Mutating an antibody Fv against an archaeal DUF1801 domain-containing protein

Target sequence: MLRRLRRTIQAAAPDAEEVLSYGMPAFRQRRILVYFAAFKDHCSLFVGSAGVRRQFSAELGPFMTGKGTARFTPDRPLPARLVTRIVKARVAEIAVRRAT

Starting antibody: VH: DVQLQESGPSLVKPSQTLSLTCSVTGDSISDDGVSWIRKFPGNRLEYMGYVDDDDDTPYNPSLKSRISITRDTSKNQYYLDLNSVTTEDTATYYCANSSQNYWGQGTLVTVSA VL: DIVLTQSPATLSVTPGNSVSLSCRASQSIDNYLHWYQQKSHESPRLLIKFASRLESGIPSRFSGSGSGTDFTLSINSVETEDFGMYFCQQSGLFPATFGGGTKLEIK

Co-folded model of the target and the binder:
Amino acid sequence: MLRRLRRTIQAAAPDAEEVLSYGMPAFRQRRILVYFAAFKDHCSLFVGSAGVRRQFSAELGPFMTGKGTARFTPDRPLPARLVTRIVKARVAEIAVRRAT
Amino acid sequence: DVQLQESGPSLVKPSQTLSLTCSVTGDSISDDGVSWIRKFPGNRLEYMGYVDDDDDTPYNPSLKSRISITRDTSKNQYYLDLNSVTTEDTATYYCANSSQNYWGQGTLVTVSA
Amino acid sequence: DIVLTQSPATLSVTPGNSVSLSCRASQSIDNYLHWYQQKSHESPRLLIKFASRLESGIPSRFSGSGSGTDFTLSINSVETEDFGMYFCQQSGLFPATFGGGTKLEIK
Repeated sequence: MLRRLRRTIQAAAPDAEEVLSYGMPAFRQRRILVYFAAFKDHCSLFVGSAGVRRQFSAELGPFMTGKGTARFTPDRPLPARLVTRIVKARVAEIAVRRAT
Repeated sequence: DVQLQESGPSLVKPSQTLSLTCSVTGDSISDDGVSWIRKFPGNRLEYMGYVDDDDDTPYNPSLKSRISITRDTSKNQYYLDLNSVTTEDTATYYCANSSQNYWGQGTLVTVSA
Repeated sequence: DIVLTQSPATLSVTPGNSVSLSCRASQSIDNYLHWYQQKSHESPRLLIKFASRLESGIPSRFSGSGSGTDFTLSINSVETEDFGMYFCQQSGLFPATFGGGTKLEIK
């Protein structure tokens, strides 16, 4: 499950670097894009940006279990197209934002 | 560069709450949160948990009923509370940035009657 | 939880010689293995990320290899500053776990 997720994220953000974040894998392009983890019975994608979460709230809603956490399983996967769009939106958000 | 420093009591009695603070200084472009890791006597390391920007706080399941990790963003401080400690919680406690390439010096907490 | 088994527990070496340290995972973690050094009275220092990627500022005499369950940290031409403890850590399955460590000591 994570191998496909890694591939999808990397394809969506070819300039991103895979990094370690909170003892978990993450992708970073100047700022953290997303991070993700495998658990015993599921996987989680952590979408930290409130703006990106609002943009995709209808599509993420069925998967959300926390403030920034989307949970998925092999039986109920996150669609690759949704992951791609989330990552691309985050890349665009980081590119536009000014340091505050 | 990022610098982290743990602070708090070095001695805690059994059944009490262990409370530590991690103070973060340095480059504000770095990682947004803090992990807590502890090292037991005998060199065993245990990842305890973290707090991120959204106050999501996944904890090691072995600690979930006893642990709380919180932050004060105005002070750049991160807090560890571990309830109902026993002598088996004696360890050196470290905070680290999210990428774990900057660690505090560690603080030894002894749990003893 | 994933168990990481490090071997040997202690490795004695004369400076200038090369060594390899082993970390074995109880199940496949792809390349989600990271290496740390901890010298006496110091904090852990990240050396290698994702099995083989050298952390910025770490000397090139350090290298990592492996995938799946078997991983190796190599130190080419050990220097006196390299003596201390070495730990592996995995990020393939939450919670992150650490190996029991290998002590590198002067012969």

The site centres on the target's stretch from E17 to P25. The heavy chain surrounds target Y22 and reaches Y35, F46, R53 and the K67 loop. The light chain meets target E17 to L20, M24, A38, F39 and the helical R3 and R6. Residues are numbered sequentially along each chain, not by an antibody scheme.

All structures and binding changes here are computed, not measured. Each trial is compared with the current lead, initially the starting antibody.

Trial 1. What does light-chain G92S+F94L, in CDR-L3, do? Result: Expected affinity is about the same, and the mutations are dropped. Position 92 stays peripheral. Leucine keeps phenylalanine's contacts with target M24 and F39 and its backbone hydrogen bond to A38, and adds A37, suggesting that this hydrophobic patch does not require a ring.

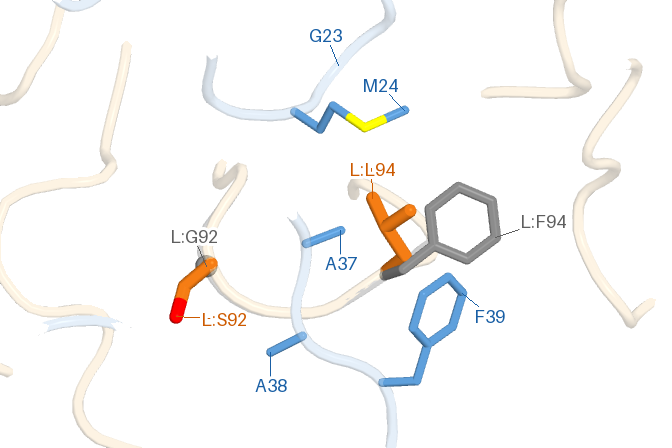
Light-chain F94L+G92S near target M24, A37, A38 and F39, with old side chains gray, new ones orange and target residues blue. Only one of the repeated predictions is pictured each time, with dashes for its possible hydrogen bonds; a bond that most other predictions lack is treated as absent in the text.

Trial 2. How does light-chain F50H+F94P fare? Result: The pair is expected to reduce affinity sharply and is rejected. Light-chain F50 in CDR-L2 had covered target E18, V19 and L20, but the variant cannot be placed reliably. Histidine is more polar and proline cannot donate a backbone hydrogen bond, so either might be responsible.

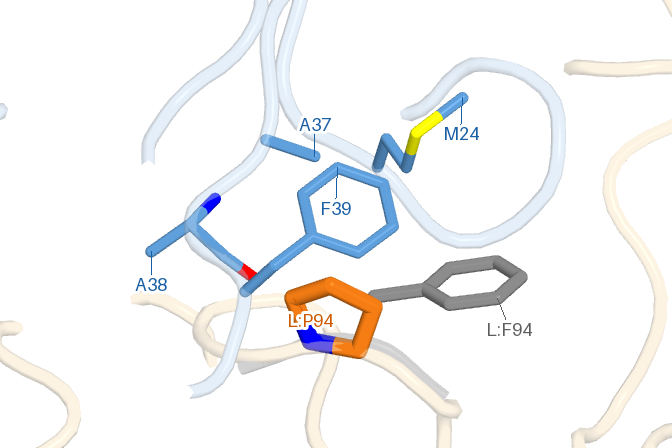
Light-chain F94P, overlaid on the lead's pose, near target M24, A38 and F39.

Trial 3. What follows from heavy-chain P58E, in CDR-H2? Result: It is expected to enhance affinity and becomes the current lead. Proline touched only target F46, whereas glutamate also reaches F39 and forms a salt bridge with R71. Heavy-chain D56 gains contacts along target G66 to T69. Greater reach and a complementary charge probably help, although the salt bridge does not persist in later leads.

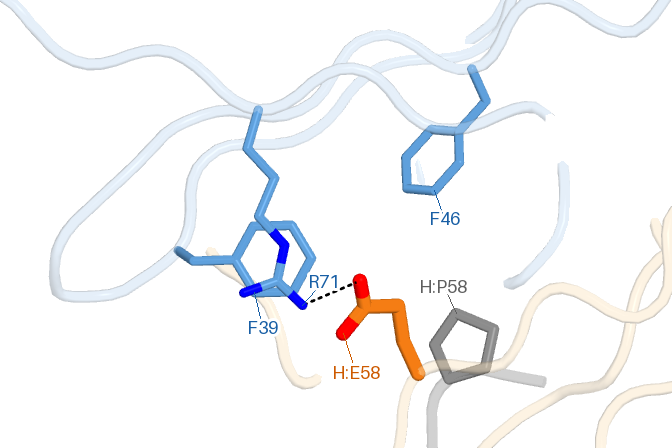
Heavy-chain P58E with target F39, F46 and R71.

Trial 4. What about heavy-chain S99P plus light-chain N31D? Result: Together they are expected to enhance affinity, and both carry forward. In CDR-H3, a serine that grazed target L20 becomes a proline resting against I32. In CDR-L1, a hydrogen bond to target R6 becomes a salt bridge, while light-chain Y32 loses its hydrogen bonds to R6 and E18. Nonpolar contact and charge pairing are both plausible benefits, but neither is isolated.

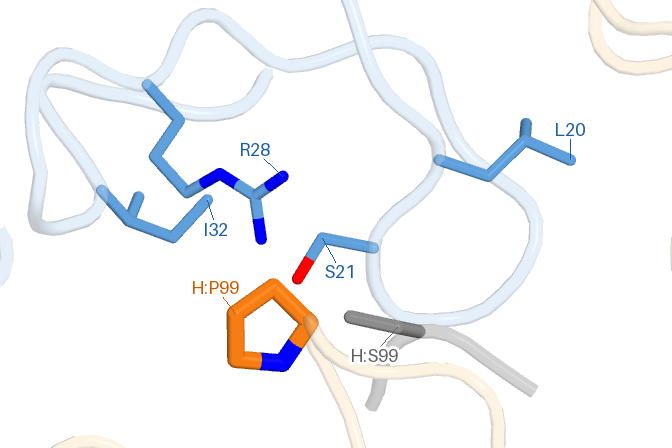
Heavy-chain S99P with target L20, S21, R28 and I32.

Trial 5. How does heavy-chain S30K+Y50I plus light-chain R53F+F94M compare? Result: A large reduction in affinity is expected, so the lead stands. No dependable pose emerges, leaving the cause uncertain. The set removes light-chain R53's salt bridge with target E18 and the aromatic rings at heavy-chain 50 and light-chain 94, both beside target M24. It also puts lysine near target R31.

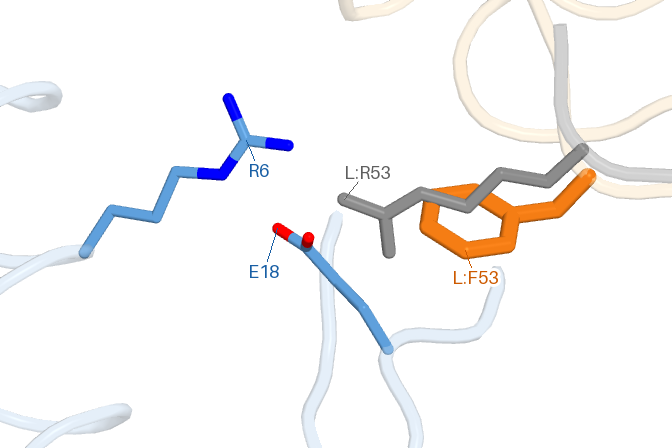
Light-chain R53F, overlaid on the lead's pose, near target R6 and E18.

Trial 6. What happens with heavy-chain D31R+G33R+S35P, in CDR-H1, plus light-chain F94Y? Result: This set is expected to reduce affinity greatly and is discarded. Heavy-chain 31 trades salt bridges with target R31 and R90 for a like charge beside R31. Heavy-chain 33 loses its backbone hydrogen bond to target Y22, though P35 now touches that ring. Light-chain 94 loses target M24, and heavy-chain D52 loses Y22 and Y35. Repulsion and crowding may both contribute.

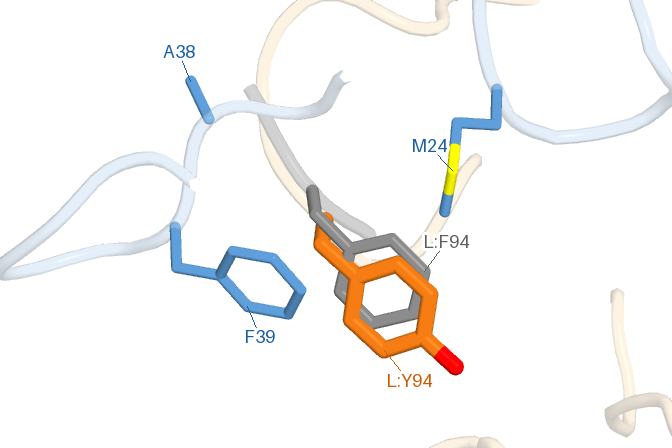
Light-chain F94Y with target M24, A38 and F39.

Trial 7. What is the effect of heavy-chain D52L+P99L? Result: The pair is expected to reduce affinity steeply and is not kept. In CDR-H2, leucine retains contact with target Y22 and adds F46, but cannot make aspartate's hydrogen bond to Y35. Heavy-chain 99 shifts from target I32 to V19. The new hydrophobic contacts apparently do not repay the losses.

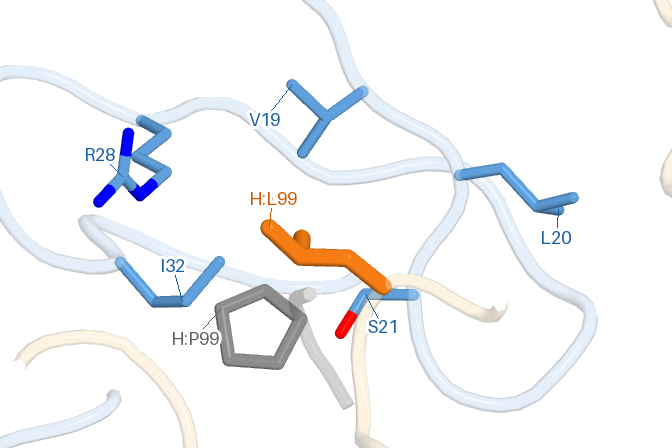
Heavy-chain P99L with target V19, L20, S21, R28 and I32.

Trial 8. Where does heavy-chain D31E+Y50V+E58N plus light-chain R53L land? Result: Expected affinity falls far below that of the lead, which stays. The binding pose is too uncertain to read new contacts. In the lead, these heavy-chain positions meet target R31 and R90, Y22 and M24, and F39 and F46, respectively, while light-chain R53 pairs with E18. No single mutation can be blamed.

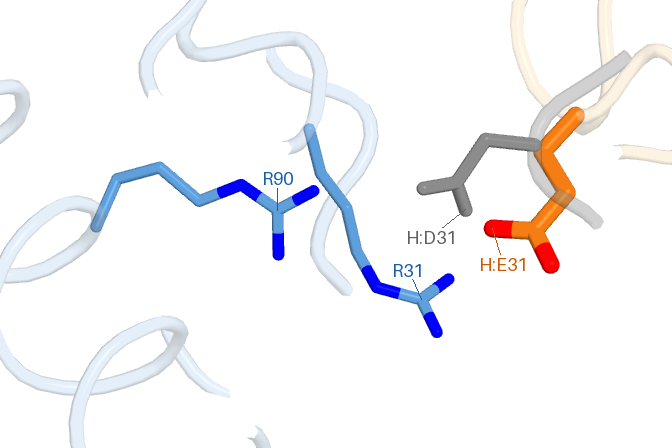
Heavy-chain D31E, overlaid on the lead's pose, near target R31 and R90.

Trial 9. What comes of heavy-chain S30F+V51Q+D53G+D56E? Result: Little change in affinity is expected, and none is adopted. The first three positions remain at the fringe of the interface. Glutamate at 56 preserves aspartate's hydrogen bonds to target T69 and the backbone of K67 and G68, so either acid seems to suit this loop.

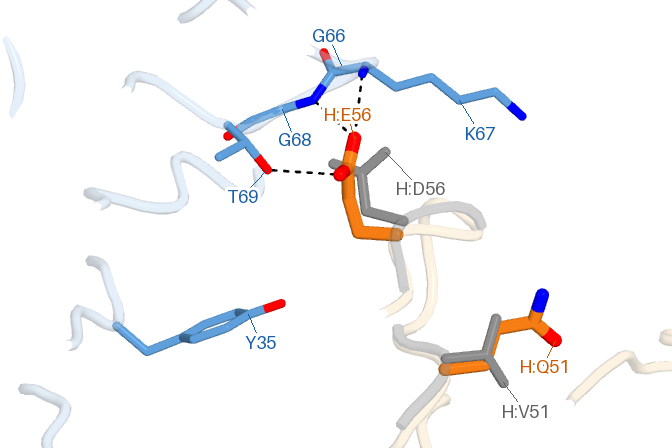
Heavy-chain D56E+V51Q near target Y35, K67, G68 and T69.

Trial 10. What does heavy-chain D54E do alone? Result: It is expected to leave affinity essentially unchanged, and the lead stays. The longer acid keeps the salt bridge with target R53 but loses contact with K67, suggesting some latitude in length.

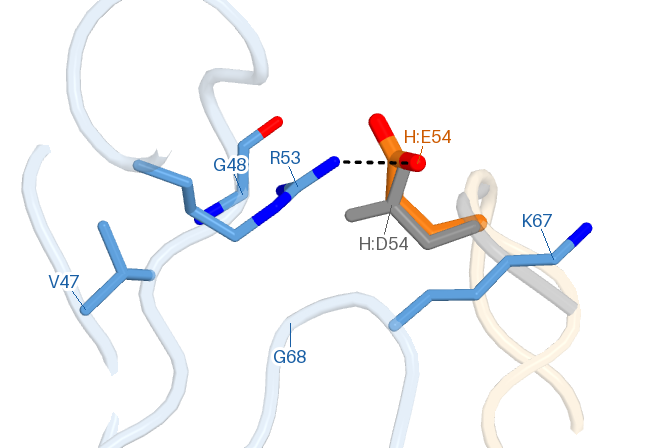
Heavy-chain D54E with target G48, R53 and K67.

Trial 11. How does heavy-chain G33Y+Y50H+D54E+D56Y perform? Result: The combination is expected to reduce affinity and is set aside. Tyrosine at 33 bonds to target S21 instead of Y22. Heavy-chain 50, D52 and S98 also lose Y22. Tyrosine at 56 gains target F46 and R53 but gives up the hydrogen bonds to K67, G68 and T69. With D54E neutral alone, the looser hold on Y22 and that loop is a likely cause.

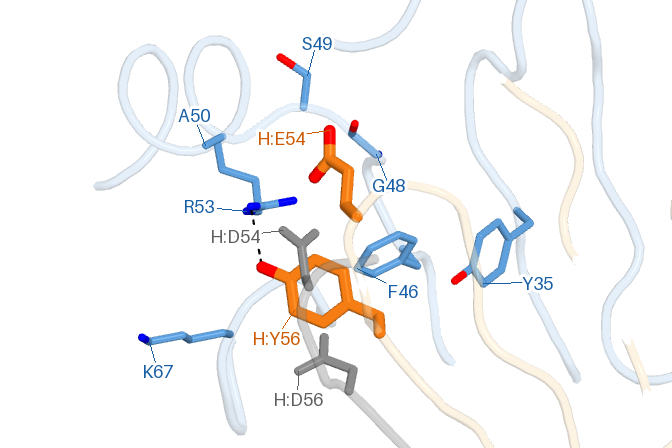
Heavy-chain D56Y+D54E near target F46, G48, R53 and K67.

Trial 12. What about heavy-chain D54E plus light-chain F94W? Result: Expected affinity holds roughly steady, so the lead is retained. Glutamate still pairs with target R53. Tryptophan reproduces phenylalanine's contacts with target M24, A38 and F39, and its larger ring finds no new partner.

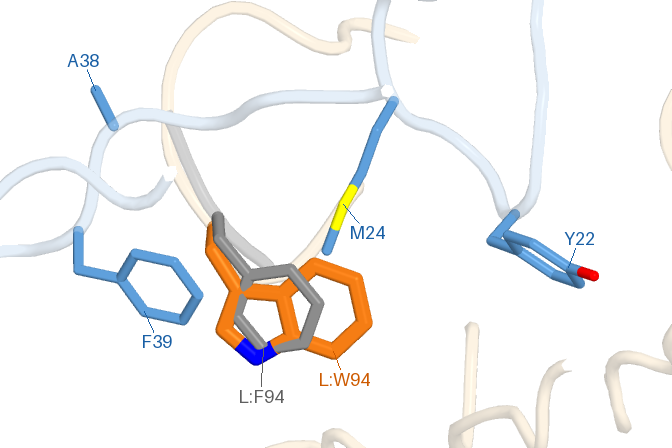
Light-chain F94W with target M24, A38 and F39.

Trial 13. How does heavy-chain D53P+D54E plus light-chain Y32F+F94W compare? Result: These four are expected to enhance affinity and form the new lead. D54E+F94W was neutral, which points to D53P, Y32F or their interplay with that pair. In CDR-L1, phenylalanine keeps target R6 and P25 and adds L2, shedding a hydroxyl that no longer had hydrogen-bond partners on the target. Proline hardly meets the target but may stiffen CDR-H2, where heavy-chain Y50 gains a hydrogen bond to target Y35 and E58 reaches M24.

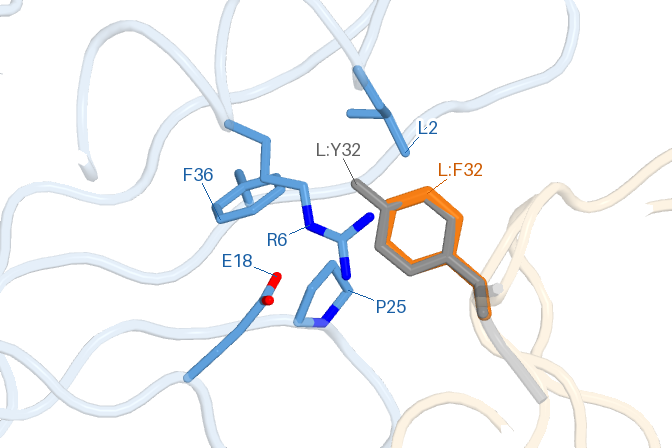
Light-chain Y32F with target L2, R6, E18 and P25.

Trial 14. What follows from heavy-chain Y50S plus light-chain F32M? Result: No appreciable change in affinity is expected, and the pair is not adopted. Methionine keeps phenylalanine's contacts with target L2, R6 and P25. Serine retains target Y22 but loses M24 and Y35, and heavy-chain E54 loses its salt bridge. New contacts from heavy-chain D32 to target Y22, R28 and R31 may compensate.

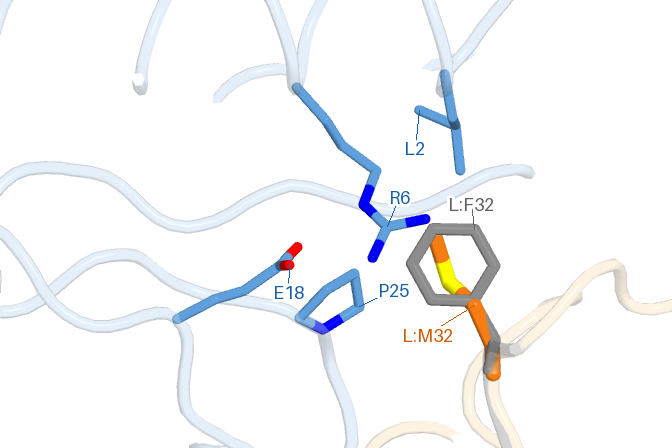
Light-chain F32M with target L2, R6, E18 and P25.

Trial 15. What does heavy-chain D52R do? Result: This single mutation is expected to reduce affinity sharply and is rejected. Arginine keeps target Y22 and reaches F46 and T69, but both it and heavy-chain Y50 lose Y35. Leucine here also lost the Y35 hydrogen bond, suggesting that a short, polar side chain fits best.

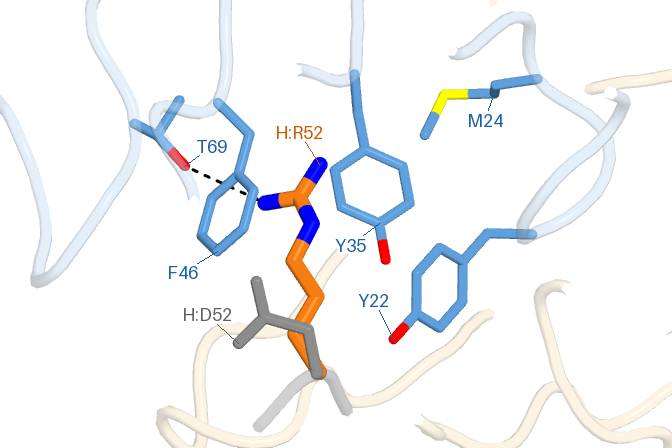
Heavy-chain D52R with target Y22, Y35, F46 and T69.

The best design is the trial 13 lead, with far higher expected affinity than the start and a confidently modelled interface. It carries heavy-chain D53P+D54E+P58E+S99P and light-chain N31D+Y32F+F94W.

Final antibody: VH: DVQLQESGPSLVKPSQTLSLTCSVTGDSISDDGVSWIRKFPGNRLEYMGYVDPEDDTEYNPSLKSRISITRDTSKNQYYLDLNSVTTEDTATYYCANSPQNYWGQGTLVTVSA VL: DIVLTQSPATLSVTPGNSVSLSCRASQSIDDFLHWYQQKSHESPRLLIKFASRLESGIPSRFSGSGSGTDFTLSINSVETEDFGMYFCQQSGLWPATFGGGTKLEIK

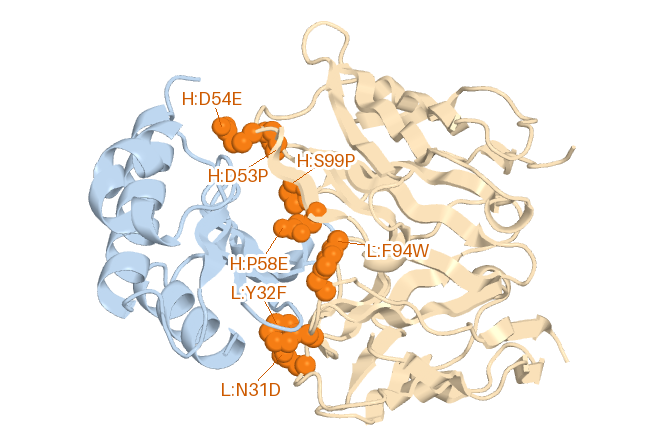
The final complex, with the target pale blue, the antibody pale orange and side chains that differ from the start as orange spheres.

The predictions favor enclosing target Y22 with heavy-chain G33, Y47 and S98, while D52 hydrogen-bonds to target Y35. They favor acids around this basic site: heavy-chain 54 at target R53, heavy-chain 56 at the K67 loop, and light-chain 30 and 31 at R3 and R6. Heavy-chain E58, the one isolated gain, lies across target M24, F39 and F46. Light-chain K49 and R53 complement target E17 and E18.

Nonpolar side chains suit the remaining patches: phenylalanine or methionine at light-chain 32 against target L2 and P25, leucine, phenylalanine or tryptophan at light-chain 94 against M24 and F39, and proline at heavy-chain 99 against I32.

The clearest thing to avoid is arginine at heavy-chain 52. On evidence from combinations only, the predictions also disfavor leucine there, bulk at heavy-chain 33, positive charge at heavy-chain 31, and replacing light-chain F50 or R53.